# Antibody substitutions against a PqqD family protein

The target is a PqqD family protein from *Leifsonia shinshuensis*, or possibly one domain of it.

Target sequence: MVHRHARAVVSVETAAGRWAVADVTDFRQFVLTGTSGALWRSFDGHAPDGELVDRLLAAYPGHPASARAECRALIDELVTLRLLEPTHRPEQEQADDAGNGAAR

The site centres on a helical stretch from Ala69 to Leu81, followed by Arg82 and a short strand. The binder is an antibody Fv.

Starting design: VH: QVQLQESGPGLVAPSQSLSITCTVSGFPLTEAAINWVRQPPGKGLEWLGMIFVSFETEYNSALKSRLSISKDNSKSQVFLKMNSLHTDDTARYYCARLENAVLAYWGQGTTLTVSS VL: DIVLTQSPASLSASVGETVTITCRASGNISIYLAWYQQKQGKSPQLLVYYASILADGVPSRFSGSGSGTQYSLKINSLQPDDFGSYYCQHYYNFPWTFGGGTKLEIK

Folding the sequences together gives this model.
């Protein structure tokens, strides 16, 4: 699965791997640290989640065997909280055409 | 093999409390959030709440004052507690595992009857 | 809370027919919609998520579509195994809610 930051979300990195995150529509606020904070910038709408997790874990070759599944569980939590959204929206290009006939 | 199995008291009197246990196998509770859903006889599904891998919880707002969800990762068990039972709480209670933010794996459910 | 209204509440159809079940949301749920199948006496099973993505092992004769507040599940060439109840469910915000269900019966 490929994800990006949700469109209603703004974020600021307050320290290395620490993010202040807010949803501008419902005003929820979050602080992301640890694994979630380390991955947050990398969700760009292009790389599969598994590839992002592989890159993170490559920096820790002694990681436990459970680390991949735990990373996936944290990504699922971010998706469930609607801080991440999927990038599988080809129908979105039809909605974007309503942008005043913007040049193709 | 992902499996979930619910167990509970079967029959409870009104005004008492319910405790239902979801026992999981094939994965540790550090790897997935667990949800509770109920279904009254012959009726539809009602989401009750969830517990995240982080131990944070979300509840159905209509039931929040009566619900508590907790877990013990070392026992692979998730607990649903509900106070002040009414006959309207008669239902089949399911636990379900999240995957991709949806309820991908379900237990068989356990029936609770609330009756005098 | 977002209310999901399914239509029809029940439907009779023959093997080989194509049917469509609809789910209308009381507010925008932005494709955060899933469909579940429940056969009598069994647990629900996931069919579709994000409005249109088939869950693993679901036959391609099932398809989901929709956006905003209007969603549909289409079943082409009904098989005997497809009869049962169908529920839509949103996961846009808390609380998560289900539609009232659609019972699909053999004609």
């Amino acid at each position: 699965m490929v994800h990006r930051h949700a469109r209603a979300v703004v974020s600021v990195e307050t320290a290395a791997g620490r993010w202040a995150v807010a949803d501008v529509t419902d005003f929820r606020q979050f602080v992301l640290t640890g694994t979630s904070g380390a991955l947050w910038r990398s969700f760009d709408g292009h790389a599969p989640d598994g590839e992002l997790v592989d890159r993170l874990l490559a920096a820790y070759p002694g990681h436990p065997a459970s680390a991949r599944a735990e990373c996936r569980a944290l990504i699922d939590e971010l998706v469930t909280l609607r801080l991440l959204e999927p990038t599988h929206r080809p129908e979105q290009e039809q909605a974007d055409d309503a942008g005043n006939g913007a040049a193709r | 093999q992902v499996q979930l199995q619910e167990s509970g008291p079967g029959l409870v009197a009104p005004s008492q409390s319910l405790s239902i246990t979801c026992t999981v196998s094939g994965f540790p509770l550090t790897e997935a959030a667990i949800n509770w859903v109920r279904q009254p006889p012959g009726k539809g599904l009602e989401w009750l709440g969830m517990i995240f891998v982080s131990f944070e919880t979300e509840y159905n707002s209509a039931l929040k004052s009566r619900l508590s969800i907790s877990k013990d990762n070392s026992k692979s068990q998730v607990f649903l507690k509900m106070n002040s039972l009414h006959t309207d709480d008669t239902a089949r209670y399911y636990c379900a595992r999240l995957e991709n933010a949806v309820l991908a794996y379900w237990g068989q459910g356990t029936t609770l009857t609330v009756s005098s | 809370d977002i209310v999901l209204t399914q239509s029809p509440a029940s439907l009779s159809a023959s093997v080989g027919e194509t049917v469509t079940i609809t789910c209308r949301a009381s507010g925008n749920i932005s494709i955060y919609l899933a469909w579940y199948q429940q056969k009598q006496g069994k647990s629900p099973q996931l069919l579709v998520y994000y409005a249109s993505i088939l869950a693993d092992g679901v036959p391609s004769r099932f398809s989901g579509s929709g956006s905003g507040t209007q969603y549909s599940l289409k079943i082409n060439s009904l098989q005997p195994d497809d009869f049962g109840s169908y529920y839509c469910q949103h996961y846009y915000n808390f609380p998560w809610t289900f539609g009232g269900g659609t019972k699909l019966e053999i004609k």

Antibody residues are marked heavy or light and numbered sequentially along each chain; all others are the target's. The structures and binding effects here come from computation, not measurement. Each variant builds on the best design so far, called the working design.

## Aspartate in place of heavy Asn100, lysine in place of light Asn93

Heavy Asn100 makes a backbone hydrogen bond to Asp76, while light Asn93 has no steady contact. How is this variant expected to bind relative to the starting design?

Prediction: Likely impaired, so it is dropped.

The pose shifts, and light Lys93 finds no partner. Heavy Asp100 keeps the bond but brings negative charge close to Asp76, and repulsion may outweigh contacts gained elsewhere.

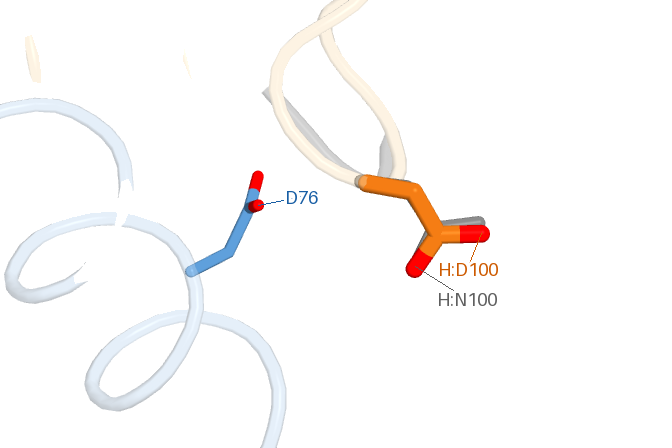
Aspartate in place of heavy Asn100 beside Asp76, with the old side chain gray, the new one orange and the target blue. The close-ups each come from a single predicted structure, whose polar contacts are dashed; the text counts only contacts that most of the models share.

## Leucine in place of heavy Asn100, glutamine in place of light Tyr32

Heavy Asn100 bonds to Asp76, and light Tyr32 grazes Leu84, Glu85 and Pro86. Would these substitutions disrupt binding?

Prediction: Yes, severely, and neither is kept.

No reliable pose emerges. Leucine may suit the acidic surroundings poorly, or the tyrosine ring may matter more than its faint contacts suggest.

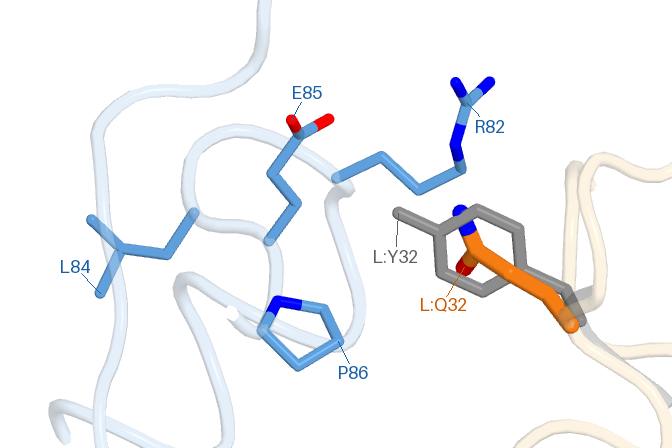
Glutamine in place of light Tyr32, overlaid on the earlier pose with Arg82, Leu84, Glu85 and Pro86.

## Serine in place of heavy Thr30, asparagine in place of light Trp96

Heavy Thr30 brushes Glu70 and Ala73, and light Trp96 rests against Thr80. Which direction does binding move?

Prediction: Sharply downward, so the starting design stays.

The complex cannot be modelled confidently. Losing the broad tryptophan ring over Thr80 is a plausible cause, though the serine could contribute.

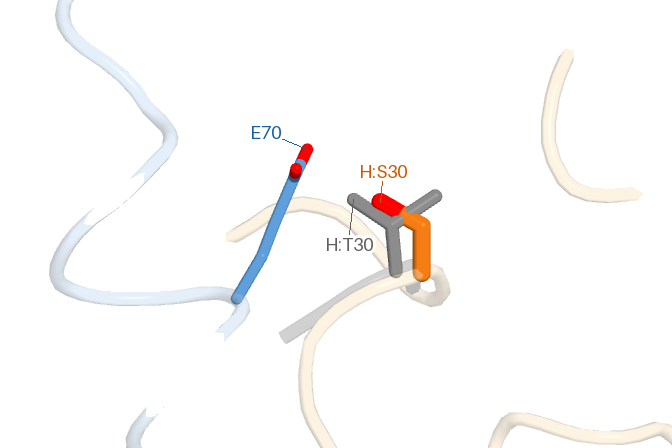
Serine in place of heavy Thr30, overlaid on the earlier pose with Glu70.

## Asparagine in place of light Tyr91, alanine in place of light Tyr92

Light Tyr91 has no steady contact, while light Tyr92 lies against Arg82 and makes a backbone hydrogen bond to it. What binding outcome is expected?

Prediction: Likely improved, and this becomes the working design.

Light Ala92 only skims Arg82, but light Asn91 forms two hydrogen bonds to it, one involving backbone. Light Tyr32 also settles against Arg82, and heavy Ala101 against Thr80. Together these may more than repay the lost ring.

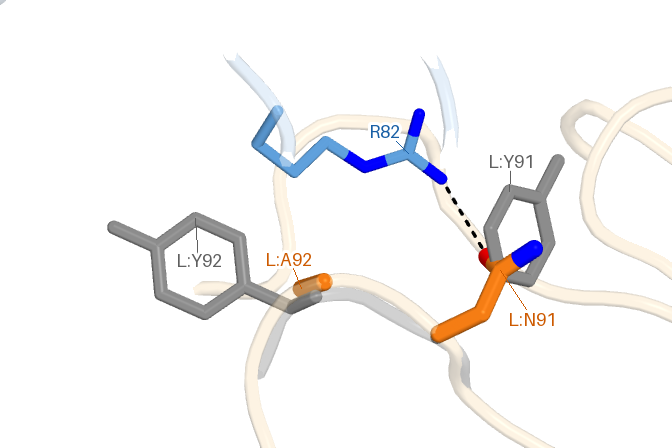
Asparagine in place of light Tyr91 and alanine in place of light Tyr92, with Arg82.

## Proline in place of heavy Thr30, serine in place of heavy Ala32

Heavy Thr30 grazes Glu70 and Ala73, and heavy Ala32 grazes Ala73. Would this pair disrupt binding?

Prediction: Yes, badly, so it is discarded.

Neither new residue holds a steady contact. Such small losses hardly explain the drop, though proline might distort the loop.

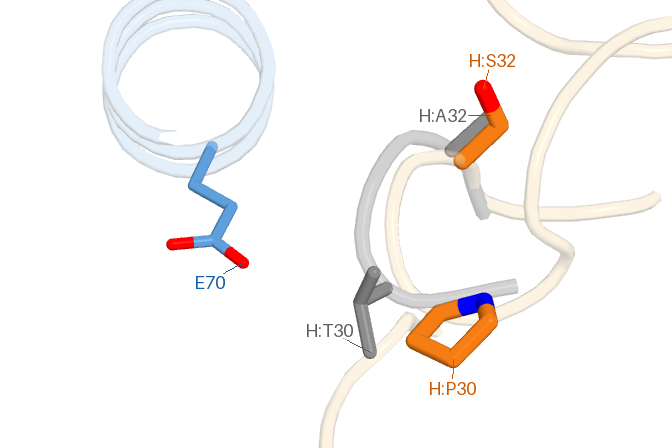
Proline in place of heavy Thr30 and serine in place of heavy Ala32, with Glu70.

## Aspartate in place of heavy Asn100, tyrosine in place of light Ala92

Heavy Asn100 still bonds to Asp76, and light Ala92 skims Arg82. Which way does binding go?

Prediction: Steeply downward, and the working design stands.

No dependable pose results. The tyrosine merely restores a starting residue, so suspicion falls again on an acid facing Asp76.

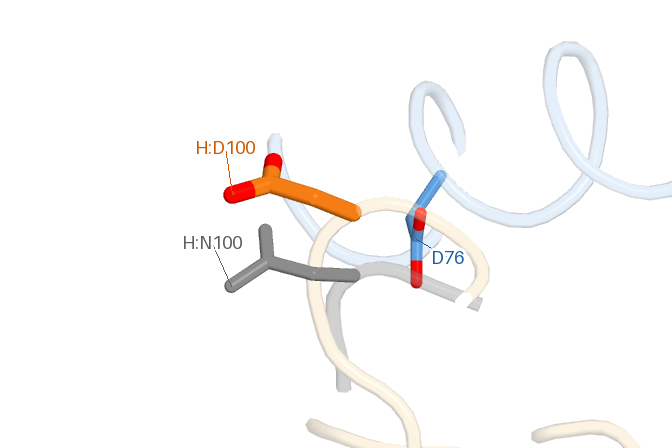
Aspartate in place of heavy Asn100, with Asp76.

## Tyrosine in place of heavy Glu31, tyrosine in place of light Ser30, tryptophan in place of light Ile31

Heavy Glu31 rests on Ala69, light Ser30 has no steady partner, and light Ile31 brushes Pro86 and Pro90. How should binding compare with the working design?

Prediction: Likely impaired, so none is kept.

Heavy Tyr31 covers Ser66, Ala69 and Glu70, light Trp31 meets Arg89 and Pro90, and light Tyr30 stays free. However, the pose shifts, light Asn91 loses both bonds to Arg82, and light Tyr50 leaves Met1. Bulk at the edges may pull the antibody off more useful contacts.

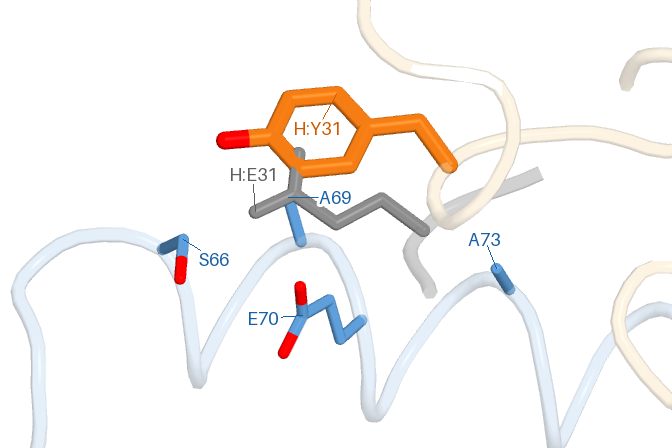
Tyrosine in place of heavy Glu31, with Ser66, Ala69, Glu70 and Ala73.

## Arginine in place of heavy Ser54, tyrosine in place of light Ala92, leucine in place of light Phe94

Heavy Ser54 hydrogen-bonds to Glu77, light Ala92 skims Arg82, and light Phe94 grazes Thr80 and Leu81. Would these substitutions disrupt binding?

Prediction: No, they enhance it, and all three enter the working design.

In a shifted pose, heavy Arg54 hydrogen-bonds to Ser36, lies along Leu74 and makes a backbone bond to Glu77. Heavy Val53 also engages Glu77, and heavy Phe55 reaches the target's Phe30.

Light Tyr92 only brushes Arg82 and light Leu94 has no steady contact, while some packing on Thr80 and a bond from light Asn91 to Arg82 disappear. The gain therefore probably comes from the reseated heavy loop, though no substitution is isolated.

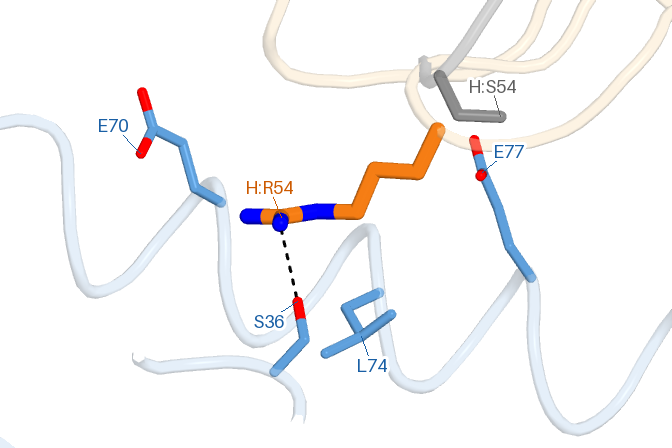
Arginine in place of heavy Ser54, with Ser36, Glu70, Leu74 and Glu77.

## Tyrosine in place of heavy Phe52, isoleucine in place of heavy Arg54

Heavy Phe52 covers Glu77, Thr80 and Leu81, while heavy Arg54 contacts Ser36, Leu74 and Glu77. Which direction does binding take?

Prediction: Far downward, so both are dropped.

Heavy Tyr52 keeps the same partners, and heavy Ile54 retains Leu74 and Glu77. The Ser36 bond goes, as does heavy Val53's packing on Glu77. Losing a long, positive hydrogen-bond donor near an acidic helix may be costly, as may crowding in a hydroxyl.

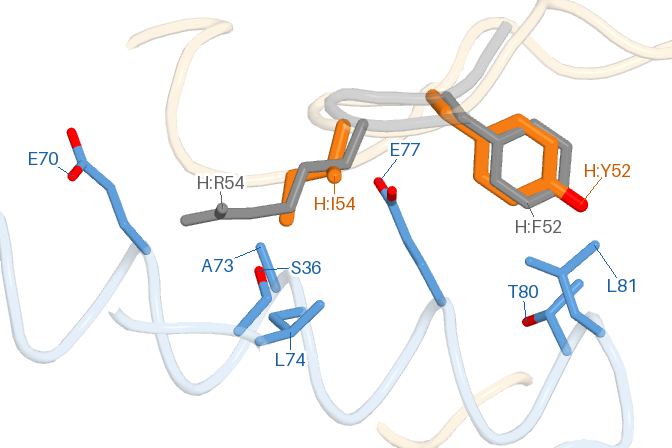
Tyrosine in place of heavy Phe52 and isoleucine in place of heavy Arg54, with Ser36, Leu74, Glu77, Thr80 and Leu81.

## Asparagine in place of heavy Val53, aspartate in place of light Asn93

Heavy Val53 meets Glu77 through packing and a backbone bond, and light Asn93 now lies against Arg82. What is expected relative to the working design?

Prediction: Likely comparable binding, and the working design is unchanged.

Heavy Asn53 keeps the backbone bond and exchanges packing for another hydrogen bond, apparently an even trade. Light Asp93 stays against Arg82 without forming a salt bridge.

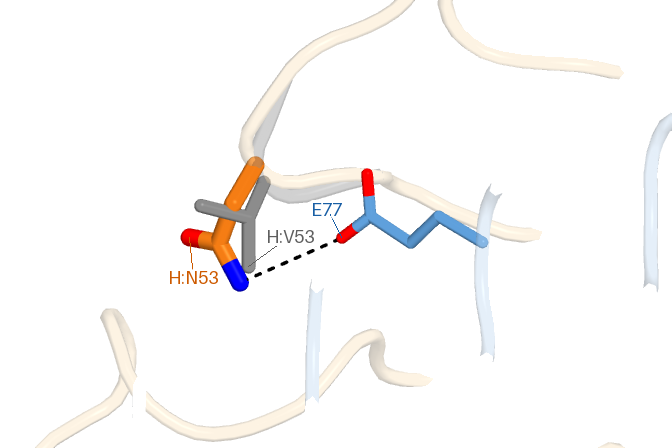
Asparagine in place of heavy Val53, with Glu77.

## Glutamine in place of heavy Phe55, asparagine in place of light Ile53

Heavy Phe55 nestles among the target's Phe30, Leu32, Leu74, Glu77, Leu78 and Leu81, and light Ile53 touches Pro90. Would this variant disrupt binding?

Prediction: Yes, greatly, and it is set aside.

The pose moves, heavy Gln55 holds no steady contact, and light Asn53 only grazes Arg89. Heavy Arg54's backbone bond to Glu77 and heavy Leu98's contact with Asp76 also go. A polar amide probably cannot replace a ring in this largely hydrophobic pocket.

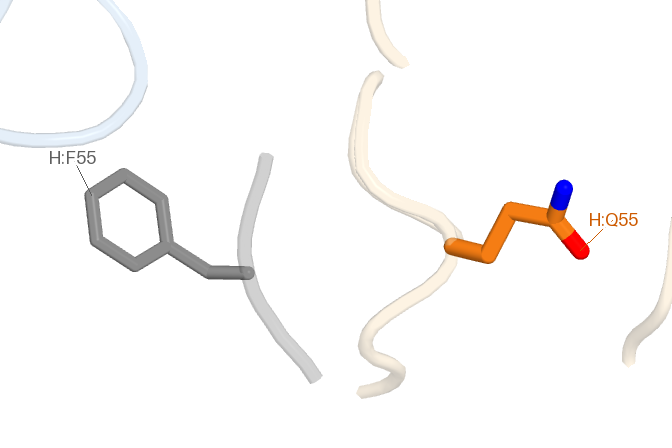
Glutamine in place of heavy Phe55, with the earlier binder overlaid on the new pose and no target residue within drawing range.

## Methionine in place of heavy Phe55, arginine in place of light Tyr50

Heavy Phe55 occupies that pocket, and light Tyr50 rests on Met1. Where does binding move?

Prediction: Strongly downward, so neither is adopted.

No trustworthy pose is found. Methionine is hydrophobic but flexible and may fill the pocket poorly, though the arginine could share responsibility.

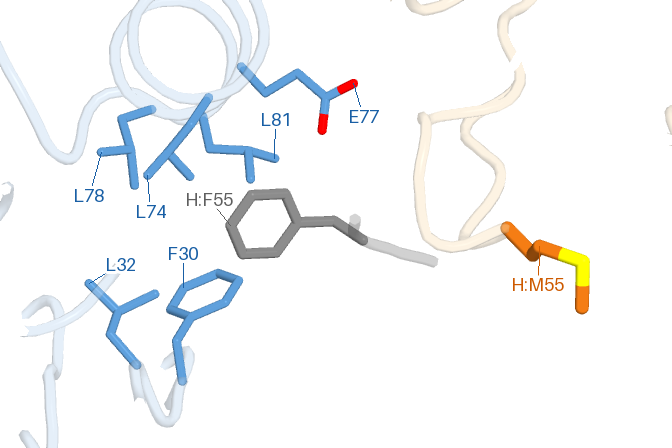
Methionine in place of heavy Phe55, overlaid on the earlier pose with the target's Phe30, Leu32, Leu74, Glu77, Leu78 and Leu81.

## Methionine in place of heavy Phe55, histidine in place of heavy Ala101

Heavy Phe55 sits in its pocket, and heavy Ala101 touches Val79. How is binding expected to compare?

Prediction: Likely much impaired, and the working design stays.

Heavy His101 bonds to Asp76 and Thr80 and presses against Val79 and Thr80. Heavy Arg54 trades its backbone bond to Glu77 for a salt bridge. Yet heavy Met55 has no steady contact, suggesting that these gains cannot compensate for the vacated pocket.

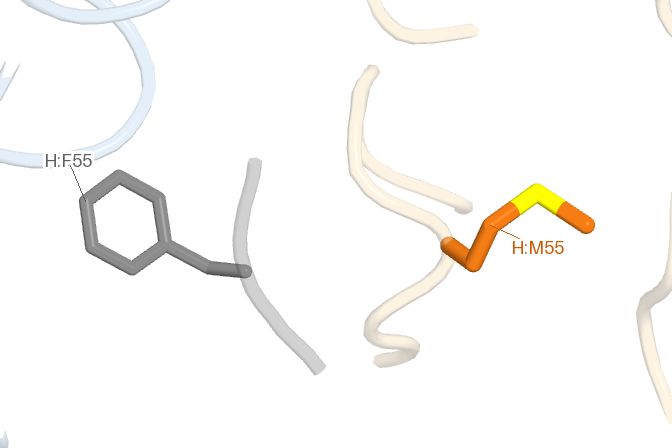
Methionine in place of heavy Phe55, with the earlier binder overlaid on the new pose and no target residue near enough to draw.

## Proline in place of heavy Thr57, tyrosine in place of light Asn91

Neither old residue holds a steady target contact in the working design. Would replacing them disrupt binding?

Prediction: No, binding improves, and both are carried forward.

Neither new residue contacts the target steadily, but light Tyr92 now lies against Arg82. The benefit may be indirect, with proline stiffening the heavy loop or tyrosine bracing its neighbour.

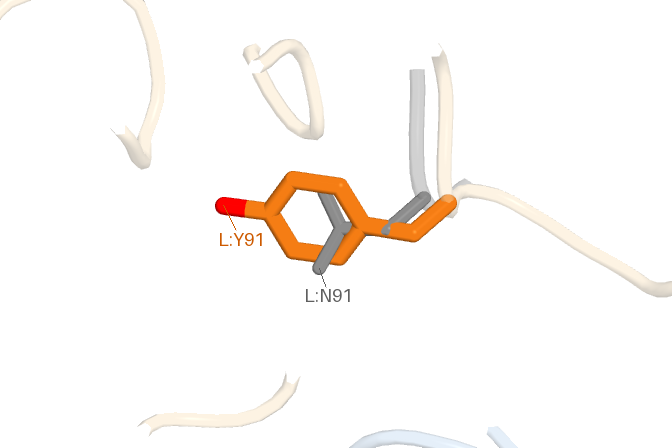
Tyrosine in place of light Asn91, with no target residue close enough to draw.

## Threonine in place of heavy Ala32, leucine in place of light Tyr32, proline in place of light Tyr50

Heavy Ala32 grazes Ala73. Light Tyr32 brushes Val79, Arg82 and Leu84 through Pro86, and light Tyr50 rests on Met1 and Pro86. Which direction does binding move?

Prediction: Markedly downward, so none is retained.

Heavy Thr32 still grazes Ala73, but neither new light residue holds a contact. The pose shifts, separating heavy Leu98 from Asp76 and heavy Ala101 from Val79. The two rings may help seat the whole antibody.

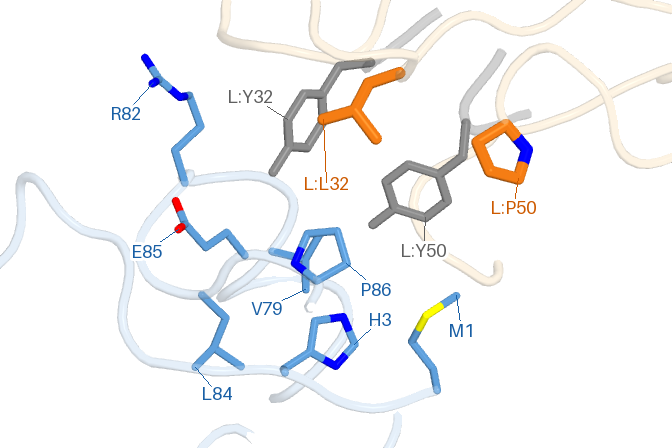
Leucine in place of light Tyr32 and proline in place of light Tyr50, with Met1, His3, Val79, Arg82, Leu84, Glu85 and Pro86.

## The resulting design

The best design differs from the start by heavy Arg54, heavy Pro57 and light Leu94, with light Tyr91 and Tyr92 both restored. Its interface is confidently modelled, and it is predicted to bind far better than the starting design.

Final design: VH: QVQLQESGPGLVAPSQSLSITCTVSGFPLTEAAINWVRQPPGKGLEWLGMIFVRFEPEYNSALKSRLSISKDNSKSQVFLKMNSLHTDDTARYYCARLENAVLAYWGQGTTLTVSS VL: DIVLTQSPASLSASVGETVTITCRASGNISIYLAWYQQKQGKSPQLLVYYASILADGVPSRFSGSGSGTQYSLKINSLQPDDFGSYYCQHYYNLPWTFGGGTKLEIK

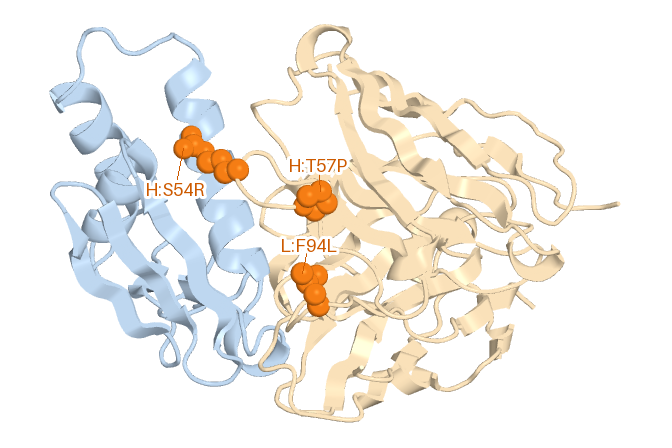
The whole final complex, with the target pale blue, the binder pale orange and side chains that differ from the start as orange spheres.

## What does this target want from a binder?

The predictions favor phenylalanine at heavy 55, filling the hydrophobic pocket around the target's Phe30, Leu32 and Leu78, and a long, positive hydrogen-bond donor at heavy 54, reaching Ser36. Beside Glu77, heavy 53 appears to accept valine or asparagine, both keeping the backbone bond.

They also favor heavy Phe52 and light Trp96 over Thr80, neutral, polar heavy Asn100 at Asp76, light Tyr92 against Arg82, and tyrosines at light 32 and 50 near Pro86.

They disfavor an acid facing Asp76, flexible or polar replacements for heavy Phe55, changes to heavy Thr30 and Ala32, and extra bulk at the edges. Because substitutions always come in groups, each of these preferences remains an inference.